# Side-chain changes in a nanobody designed against a DOMON-like protein

The target was a DOMON-like domain-containing protein from Betaproteobacteria.

Target sequence: MFPFEFIRSLRPHPATPAPVVRSIEAHAERRADGALELAWCLRGDMARLLIPEPGTPECTDGLWEHSCFEAFVGVVGDAAYREFNFSPSGQWASYAFANYRQREEGPVDFSPPKIVARRFAGRLEMEAVIASADLPPMAAKARLQMALAAVVEAADTVDGCHSYWALQHPAARPDFHHRDGFTLELPPPSSSSPSTPA

Starting nanobody, numbered sequentially along its chain: QVQLQESGGGLVQPGGSLRLSCAASGFTFSDLALRWYRQAPGEEREFVAFISVSGDDINYADSVKGRFTISRDNGKNTLYLQMNSLKPEDTAVYFCVANYKDFDQSWGQGTQVTVSS

In silico complex, binder last:
Amino acid sequence: MFPFEFIRSLRPHPATPAPVVRSIEAHAERRADGALELAWCLRGDMARLLIPEPGTPECTDGLWEHSCFEAFVGVVGDAAYREFNFSPSGQWASYAFANYRQREEGPVDFSPPKIVARRFAGRLEMEAVIASADLPPMAAKARLQMALAAVVEAADTVDGCHSYWALQHPAARPDFHHRDGFTLELPPPSSSSPSTPA
Amino acid sequence: QVQLQESGGGLVQPGGSLRLSCAASGFTFSDLALRWYRQAPGEEREFVAFISVSGDDINYADSVKGRFTISRDNGKNTLYLQMNSLKPEDTAVYFCVANYKDFDQSWGQGTQVTVSS
Repeated sequence: MFPFEFIRSLRPHPATPAPVVRSIEAHAERRADGALELAWCLRGDMARLLIPEPGTPECTDGLWEHSCFEAFVGVVGDAAYREFNFSPSGQWASYAFANYRQREEGPVDFSPPKIVARRFAGRLEMEAVIASADLPPMAAKARLQMALAAVVEAADTVDGCHSYWALQHPAARPDFHHRDGFTLELPPPSSSSPSTPA
Repeated sequence: QVQLQESGGGLVQPGGSLRLSCAASGFTFSDLALRWYRQAPGEEREFVAFISVSGDDINYADSVKGRFTISRDNGKNTLYLQMNSLKPEDTAVYFCVANYKDFDQSWGQGTQVTVSS
């Protein structure tokens, strides 16, 4: 479970209601070494959800086609950002953007994130760790500006096959890339002795 | 915004076959993840079949495995569902569904399939 004081509730986009999903709680925290710790807890009727089975960990495009968990990381005051997608299967994808949905020119060499998925009768827990080197280039005292999100695929539903969950939905349709949805700010790593992250 | 139109439904006897089509417009078809869902009277919509953007990943609901085949023709902007060995419990309105990356989904109007003697 996450530390209670840092838990955020994701909201389903109004255009994609999801009564089969009870809640999605998420957490992001920056380690003293600059790495980014992420966690999600999805609660609901798991038998009515389509959750990717455990598979070979690898970098794979198109994870949004199925249930997946996503983090968007920018620097406050900078249009550039990075997108990190994590599948319960252990697959991931990482992308760098110079501006809204505009991929950076040139290759960016991302390292594999650490991913853990745990399945229970009424919930799915996801954890990921992104290395400091995979975050956007930034000054030592820069603050991060983040979105936390999820795509959830239903096996059956009244309303739709996918629901889109985020800290905030600034647009009439789901749009995780919209910068007004990056509502979580994280301070730079401190030189003081920080508390142990959850 | 993707617009979707299903066709090919109708009345068929048990053991028969139908091929459903879904024509897509208003977006680049080759970028869409595509699905079929169905809804029997008085029931919720249920997943039937999935085909990925690449066409390489295909999934079926257990109830239709071995009888139904999903496919896509990006040259014709069309999604297909070949339904063989039809049973009365396959009677439903069949919907195509398109997802464009991580921010949209669109549903067709549906086409009725009735399996009855």

All structures and binding outcomes here were computed rather than measured, so experiments might show something different.

## 1. R35L/V53N

With R35L/V53N, the nanobody was predicted to bind far less tightly than its parent, the starting design. In CDR1, R35 had formed a salt bridge with target E153 and hydrogen bonds with H162 and the backbone of E65, while V53 in CDR2 lay against target W64 and E65. The variant could not be placed reliably on the target. Leucine can make none of arginine's polar contacts, a plausible cause, although V53N may have contributed.

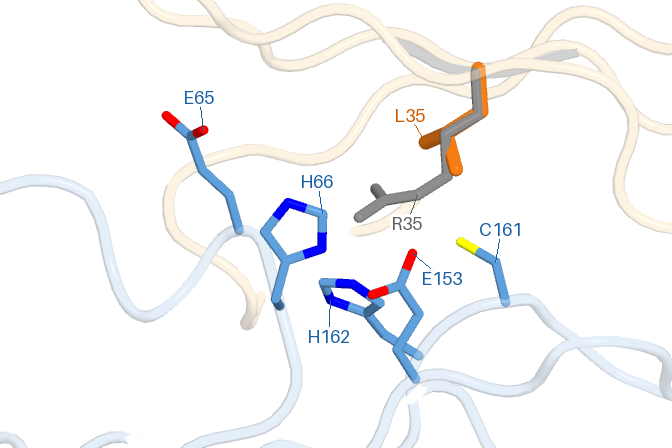
R35L laid onto the parent's pose near target E65, E153 and H162, with the old side chain gray, the new one orange and target residues blue. Here and below, any dashes link polar atoms that lie close in one sampled model; the text counts only contacts that most of the models share.

## 2. A33S

With A33S, the design ranked below the parent in predicted binding. The methyl group of A33, in CDR1, had rested against the helical target residues W64 and E65. Serine adds a hydroxyl, which can be costly to bury without a partner, but no dependable complex emerged to show whether that happened in this background.

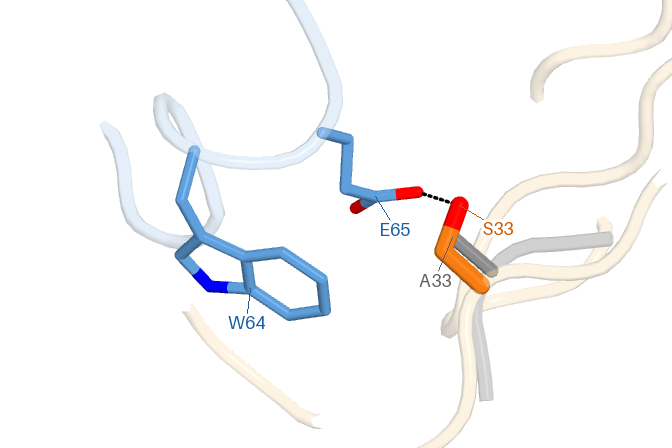
A33S beside target W64 and E65.

## 3. V97M/K101W

Following V97M/K101W, modelled binding was greatly reduced. Both positions belong to CDR3, where V97 had touched target C161 and K101 had lain against target W64. The variant had no well-defined binding mode. Either larger side chain might have crowded the interface, or the lysine's charge might have been missed.

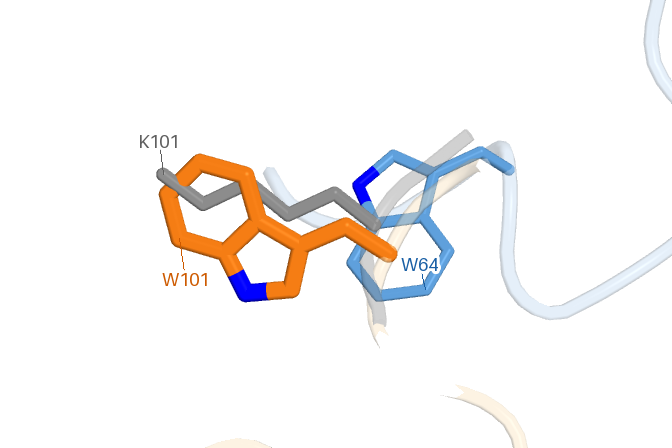
K101W beside target W64.

## 4. F103Y

With F103Y, the nanobody was expected to bind about as tightly as the parent, and the change was not kept. F103 in CDR3 had leaned on target R101, and tyrosine did the same. The shared aromatic ring apparently preserved the contact, while the hydroxyl brought no evident benefit in this setting.

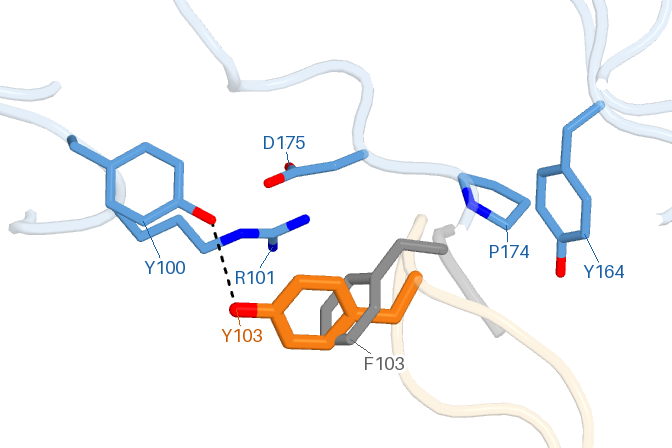
F103Y among target Y100, R101, Y164, P174 and D175.

## 5. R35D/K101F

With R35D/K101F, the design fell far below the parent as a predicted binder. Its position on the target was unresolved, but in the parent's arrangement aspartate would put a negative charge near target E153, the former salt-bridge partner of binder R35. Phenylalanine also replaced the flexible, charged lysine beside target W64 with a rigid ring. Either change could have accounted for the loss.

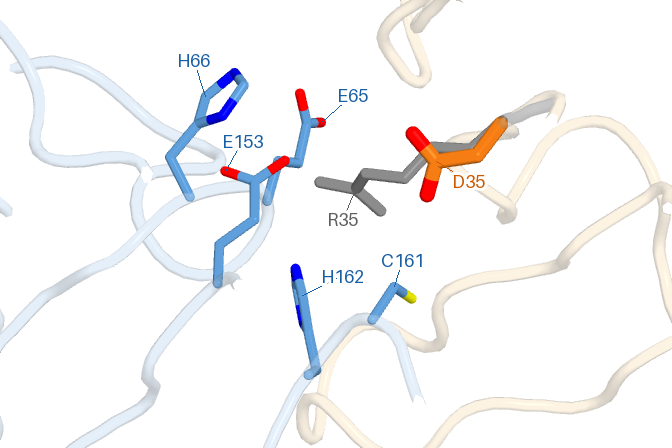
R35D laid onto the parent's pose near target E65, E153 and H162.

## 6. K101E/D104H

Following K101E/D104H, computed binding was reduced. D104 in CDR3 had formed a salt bridge with target R173, which histidine could not replace, and K101E reversed the charge next to target W64. No trustworthy complex was obtained, so poorer charge pairing remained an inference that could not be tied to one change.

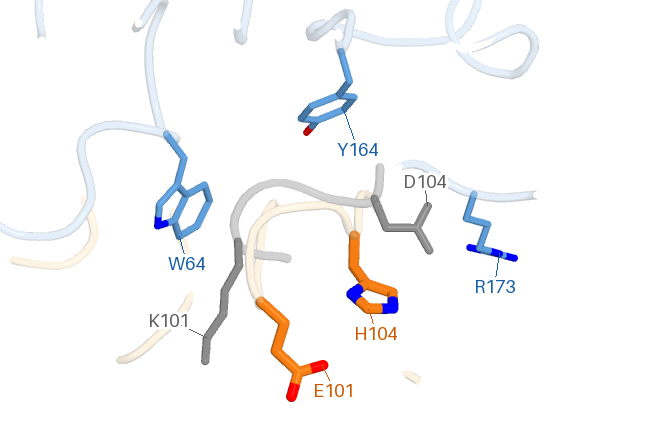
K101E/D104H with target W64, Y164 and R173.

## 7. N99L

With N99L, the nanobody was predicted to bind more tightly, and it became the new parent. N99 in CDR3 had contacted target H162 and hydrogen-bonded to Y164. Leucine gave up that bond but fitted against both C161 and H162, suggesting that nonpolar packing was worth more here.

Elsewhere, binder K101 gained a salt bridge with target E83 and contact with Y95, and binder R35 settled against target E153, while binder F47 lost touch with target L50. Some of the benefit may have come from these adjustments.

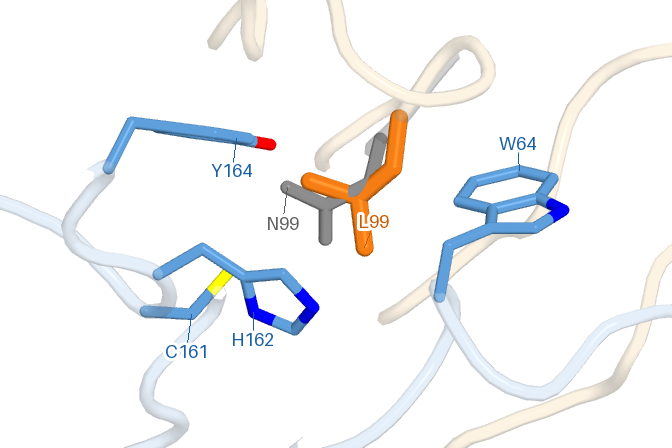
N99L among target W64, C161, H162 and Y164.

## 8. K101R

With K101R, the design ranked far below the N99L parent in predicted binding. The lysine had lain against target W64 and Y95, paired with E83 and made a backbone hydrogen bond to target R101. The variant could not be positioned with confidence. Since arginine retains the positive charge, its broader, longer side chain may have been a poor fit between the aromatic residues.

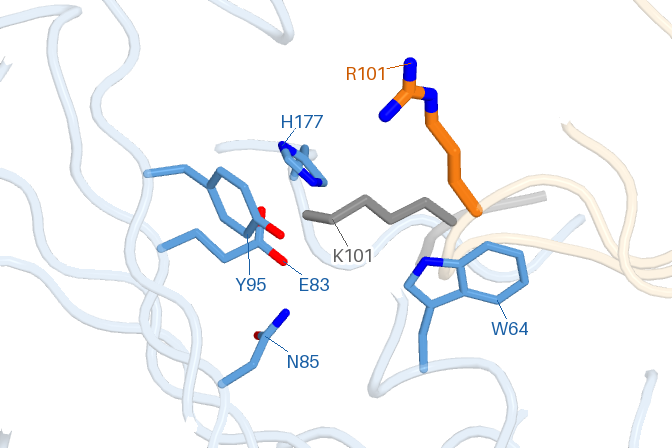
K101R near target W64, E83, Y95 and H177.

## 9. D104F

Following D104F, modelled binding was weakened. Aspartate had touched target R173 and P174 and formed a salt bridge with the arginine, whereas phenylalanine found no lasting partner. Binder R35 and F50 also lost some packing. Binder D102 gained a salt bridge with target R101 but approached the like charge of target D175. Overall, position 104 seemed better served by an acid than by hydrophobic bulk.

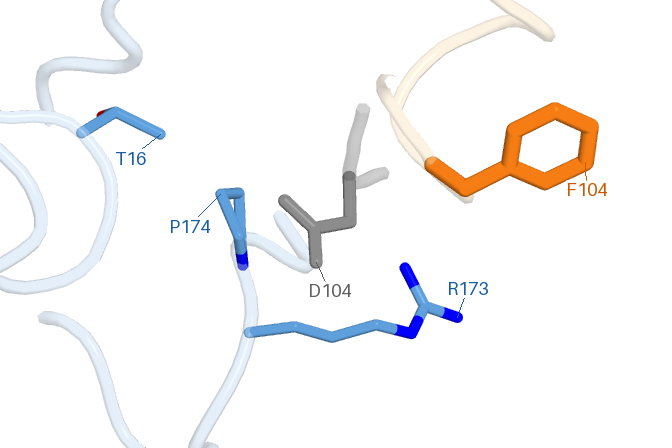
D104F beside target T16, R173 and P174.

## 10. F103H

With F103H, the nanobody was expected to bind less tightly. Phenylalanine had rested on target R101 and D175, while histidine only grazed Y164 and P174. Its neighbors loosened too, as binder D104 lost packing with target P174 and binder Q105 with target H162. The smaller, more polar ring apparently surrendered contact without securing a compensating hydrogen bond.

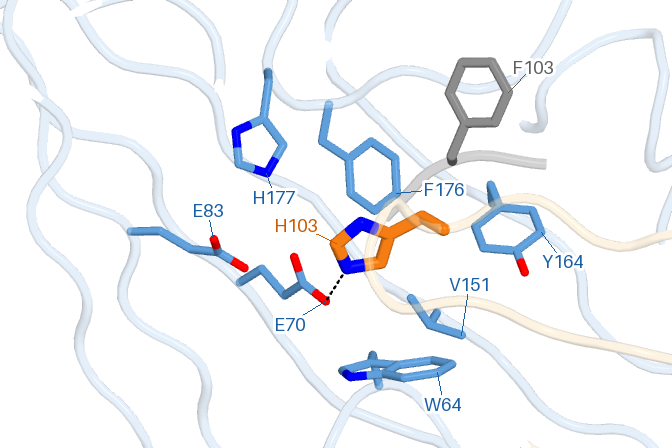
F103H with target W64, E70, Y164, F176 and H177.

## 11. L99M

With L99M, the design placed below the parent as a predicted binder. Methionine kept the contact with target H162 but exchanged C161 for W64. Although binder Y100 now reached target R101, binder R35 lost both its salt bridge with target E153 and its hydrogen bond to the E65 backbone. The longer side chain may have disturbed that network, implying that shape mattered as well as hydrophobicity.

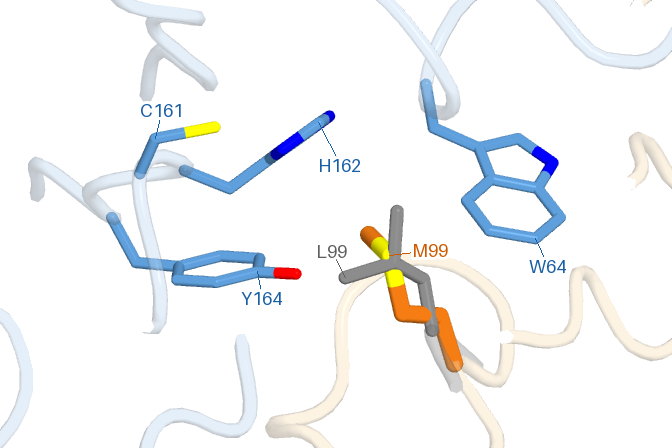
L99M among target W64, C161, H162 and Y164.

## 12. K101E

Following K101E, this time alone, computed binding was greatly reduced. No reliable structure of the complex resulted, but glutamate would be expected to repel target E83, with which the lysine had paired. Together with K101R, this suggested that the site favored both lysine's charge and its slender shape.

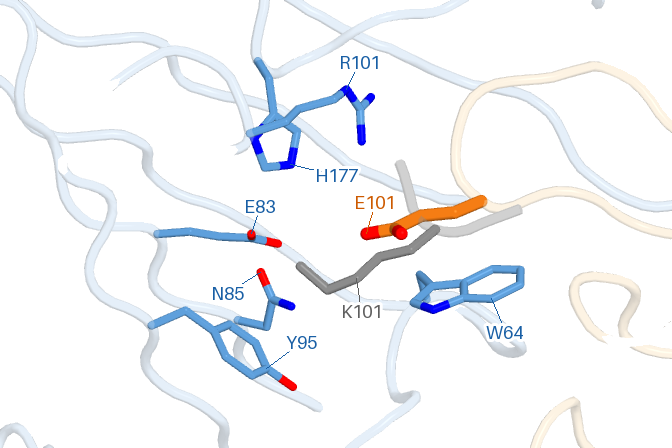
K101E near target W64, E83, Y95 and R101.

## 13. F103I/D104E

With F103I/D104E, the nanobody was predicted to bind far less tightly. Isoleucine still touched target R101 but no longer D175. Glutamate kept the salt bridge with target R173 but lost the packing against R173 and P174, and binder K101 parted from target Y95. A looser fit of CDR3 was plausible, though these modest differences did not fully explain so large a decline.

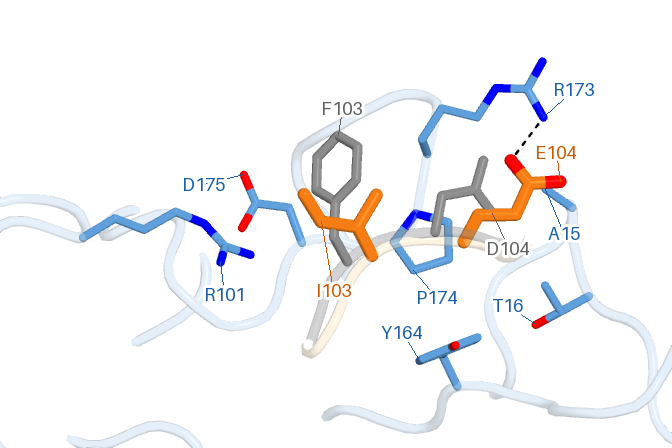
F103I/D104E with target R101, R173, P174 and D175.

## 14. A33S/F103Y

With A33S/F103Y, the design ranked far above the parent in predicted binding, and both changes were carried forward with N99L. Serine retained alanine's contacts with target W64 and E65 and added a hydrogen bond to E65. Tyrosine lay against target Y164, P174 and F176 instead of R101 and D175, a ring-rich surface well suited to an aromatic side chain. Binder D102 gained a salt bridge with target R101, while binder K101 lost its bridge to target E83 and binder R35 shed some packing.

In the starting design, A33S alone had been unfavorable and F103Y neutral. Their benefit here may have depended on each other, on L99, or on both, and this round could not separate those possibilities.

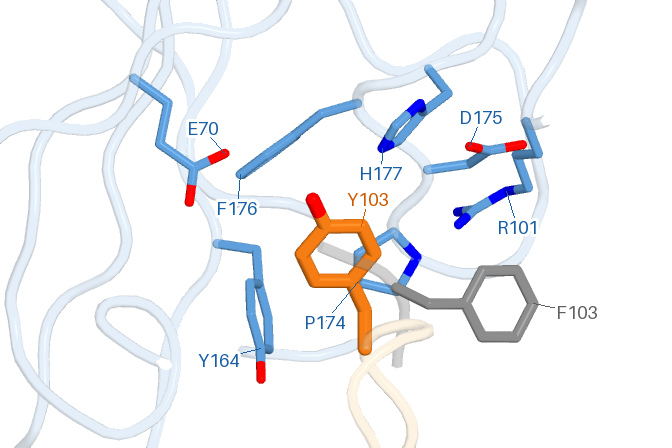
F103Y among target R101, Y164, P174, D175 and F176.

## 15. D57Y

Following D57Y, modelled binding dropped sharply relative to the new parent. Neither residue at this CDR2 position made a persistent contact with the target, so local contacts did not explain the result. Farther away, binder D102 lost its salt bridge with target R101 and approached the acidic target residues E70 and E83, while binder L99 and Y103 lost some packing. The effect may therefore have been indirect.

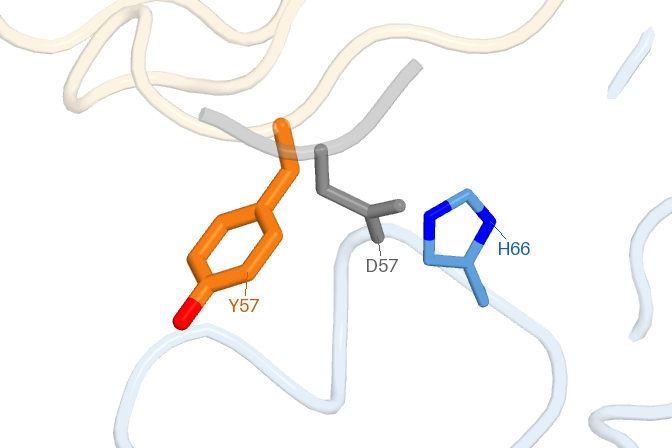
D57Y with target H66.

## 16. S33Y/Y103T

With S33Y/Y103T, the nanobody was expected to bind much less tightly. The variant had no credible placement on the target. A tyrosine at 33 may have been too large for the space serine occupied against target W64 and E65, and a threonine at 103 too short to reach target Y164, P174 and F176. Neither change was tested alone.

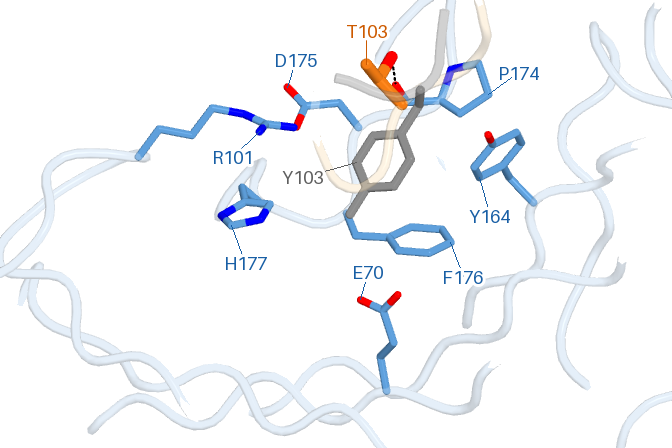
Y103T near target Y164, P174 and F176.

## 17. S52D

With S52D, the design ranked below the parent in computed binding. S52 in CDR2 had only brushed target E65, and aspartate placed a second negative charge beside that glutamate. Repulsion was the likely cause, and it was accompanied by lost contacts between binder L99 and target C161 and between binder Y103 and target P174.

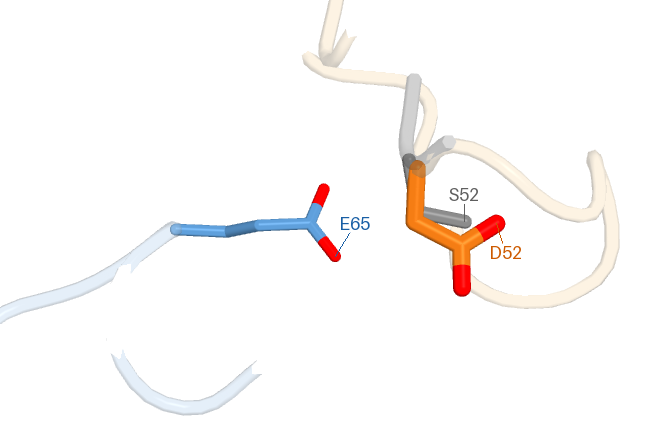
S52D beside target E65.

## 18. Y103Q

Following Y103Q, predicted binding was essentially unaltered, and the parent was retained. Glutamine gave up tyrosine's packing against target Y164, P174 and F176 but hydrogen-bonded to target R101, while binder K101 lost contact with target W64. The new bond may have offset the lost packing, so an aromatic ring did not appear indispensable here.

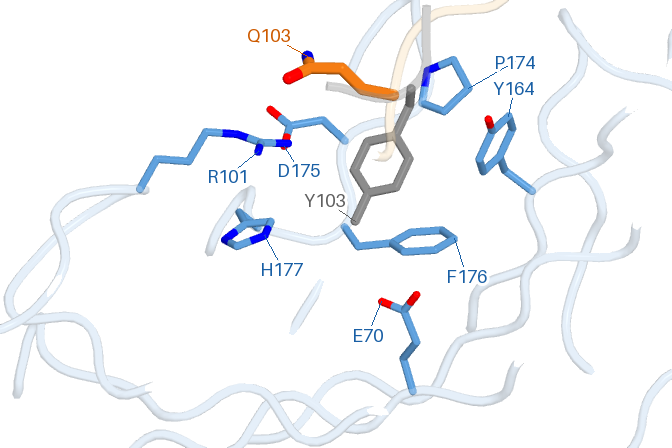
Y103Q among target R101, Y164, P174 and F176.

## The final design and what the target favored

The best design was A33S/N99L/F103Y, from round 14. Its predicted binding was far better than that of the starting nanobody, and its interface was modelled with confidence.

Final sequence: QVQLQESGGGLVQPGGSLRLSCAASGFTFSDLSLRWYRQAPGEEREFVAFISVSGDDINYADSVKGRFTISRDNGKNTLYLQMNSLKPEDTAVYFCVALYKDYDQSWGQGTQVTVSS

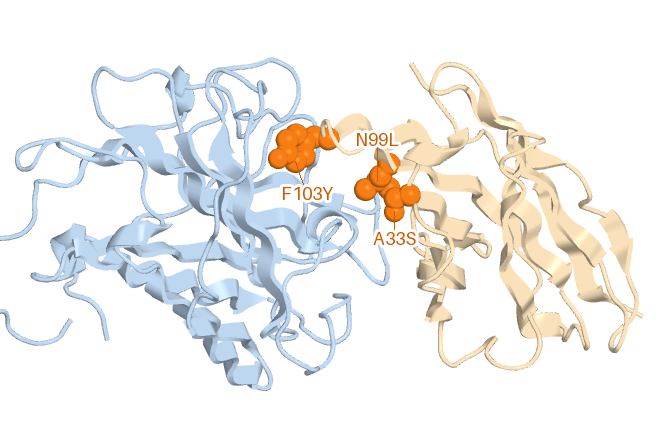
The whole final complex, with the target pale blue, the binder pale orange and the side chains changed by A33S/N99L/F103Y as orange spheres.

The predictions favored a binder that engaged the target with its framework as well as its CDRs. Framework residues Y37, R45 and F47 hydrogen-bonded to the target backbone at A154, T157 and A155, respectively. Binder E44 paired with target R48, and binder Q105 and W107 covered target G160 and C161. These positions were never varied, so their individual importance remained untested.

Around target W64 and E65, the preferred design had a small residue at binder position 33, supported by nonpolar F50 and V53. Serine at 33 was favored only in the company of L99 and Y103. Binder R35 linked target E153 to the E65 backbone and appeared worth keeping, although it was only ever replaced alongside another change.

In CDR3, the predictions favored leucine at 99 against target C161 and H162, lysine at 101 beside target W64, and aspartate at 104 opposite target R173, with the unvaried D102 pairing with target R101. Position 103 accepted either a tyrosine that packed or a glutamine that hydrogen-bonded.

The models argued against acids at binder positions 52 and 101, near the target's own glutamates, and against aromatic replacements for binder D57 and D104. They also disfavored the seemingly conservative K101R, L99M and F103H, suggesting that this target called for a matching shape as well as suitable charge and polarity.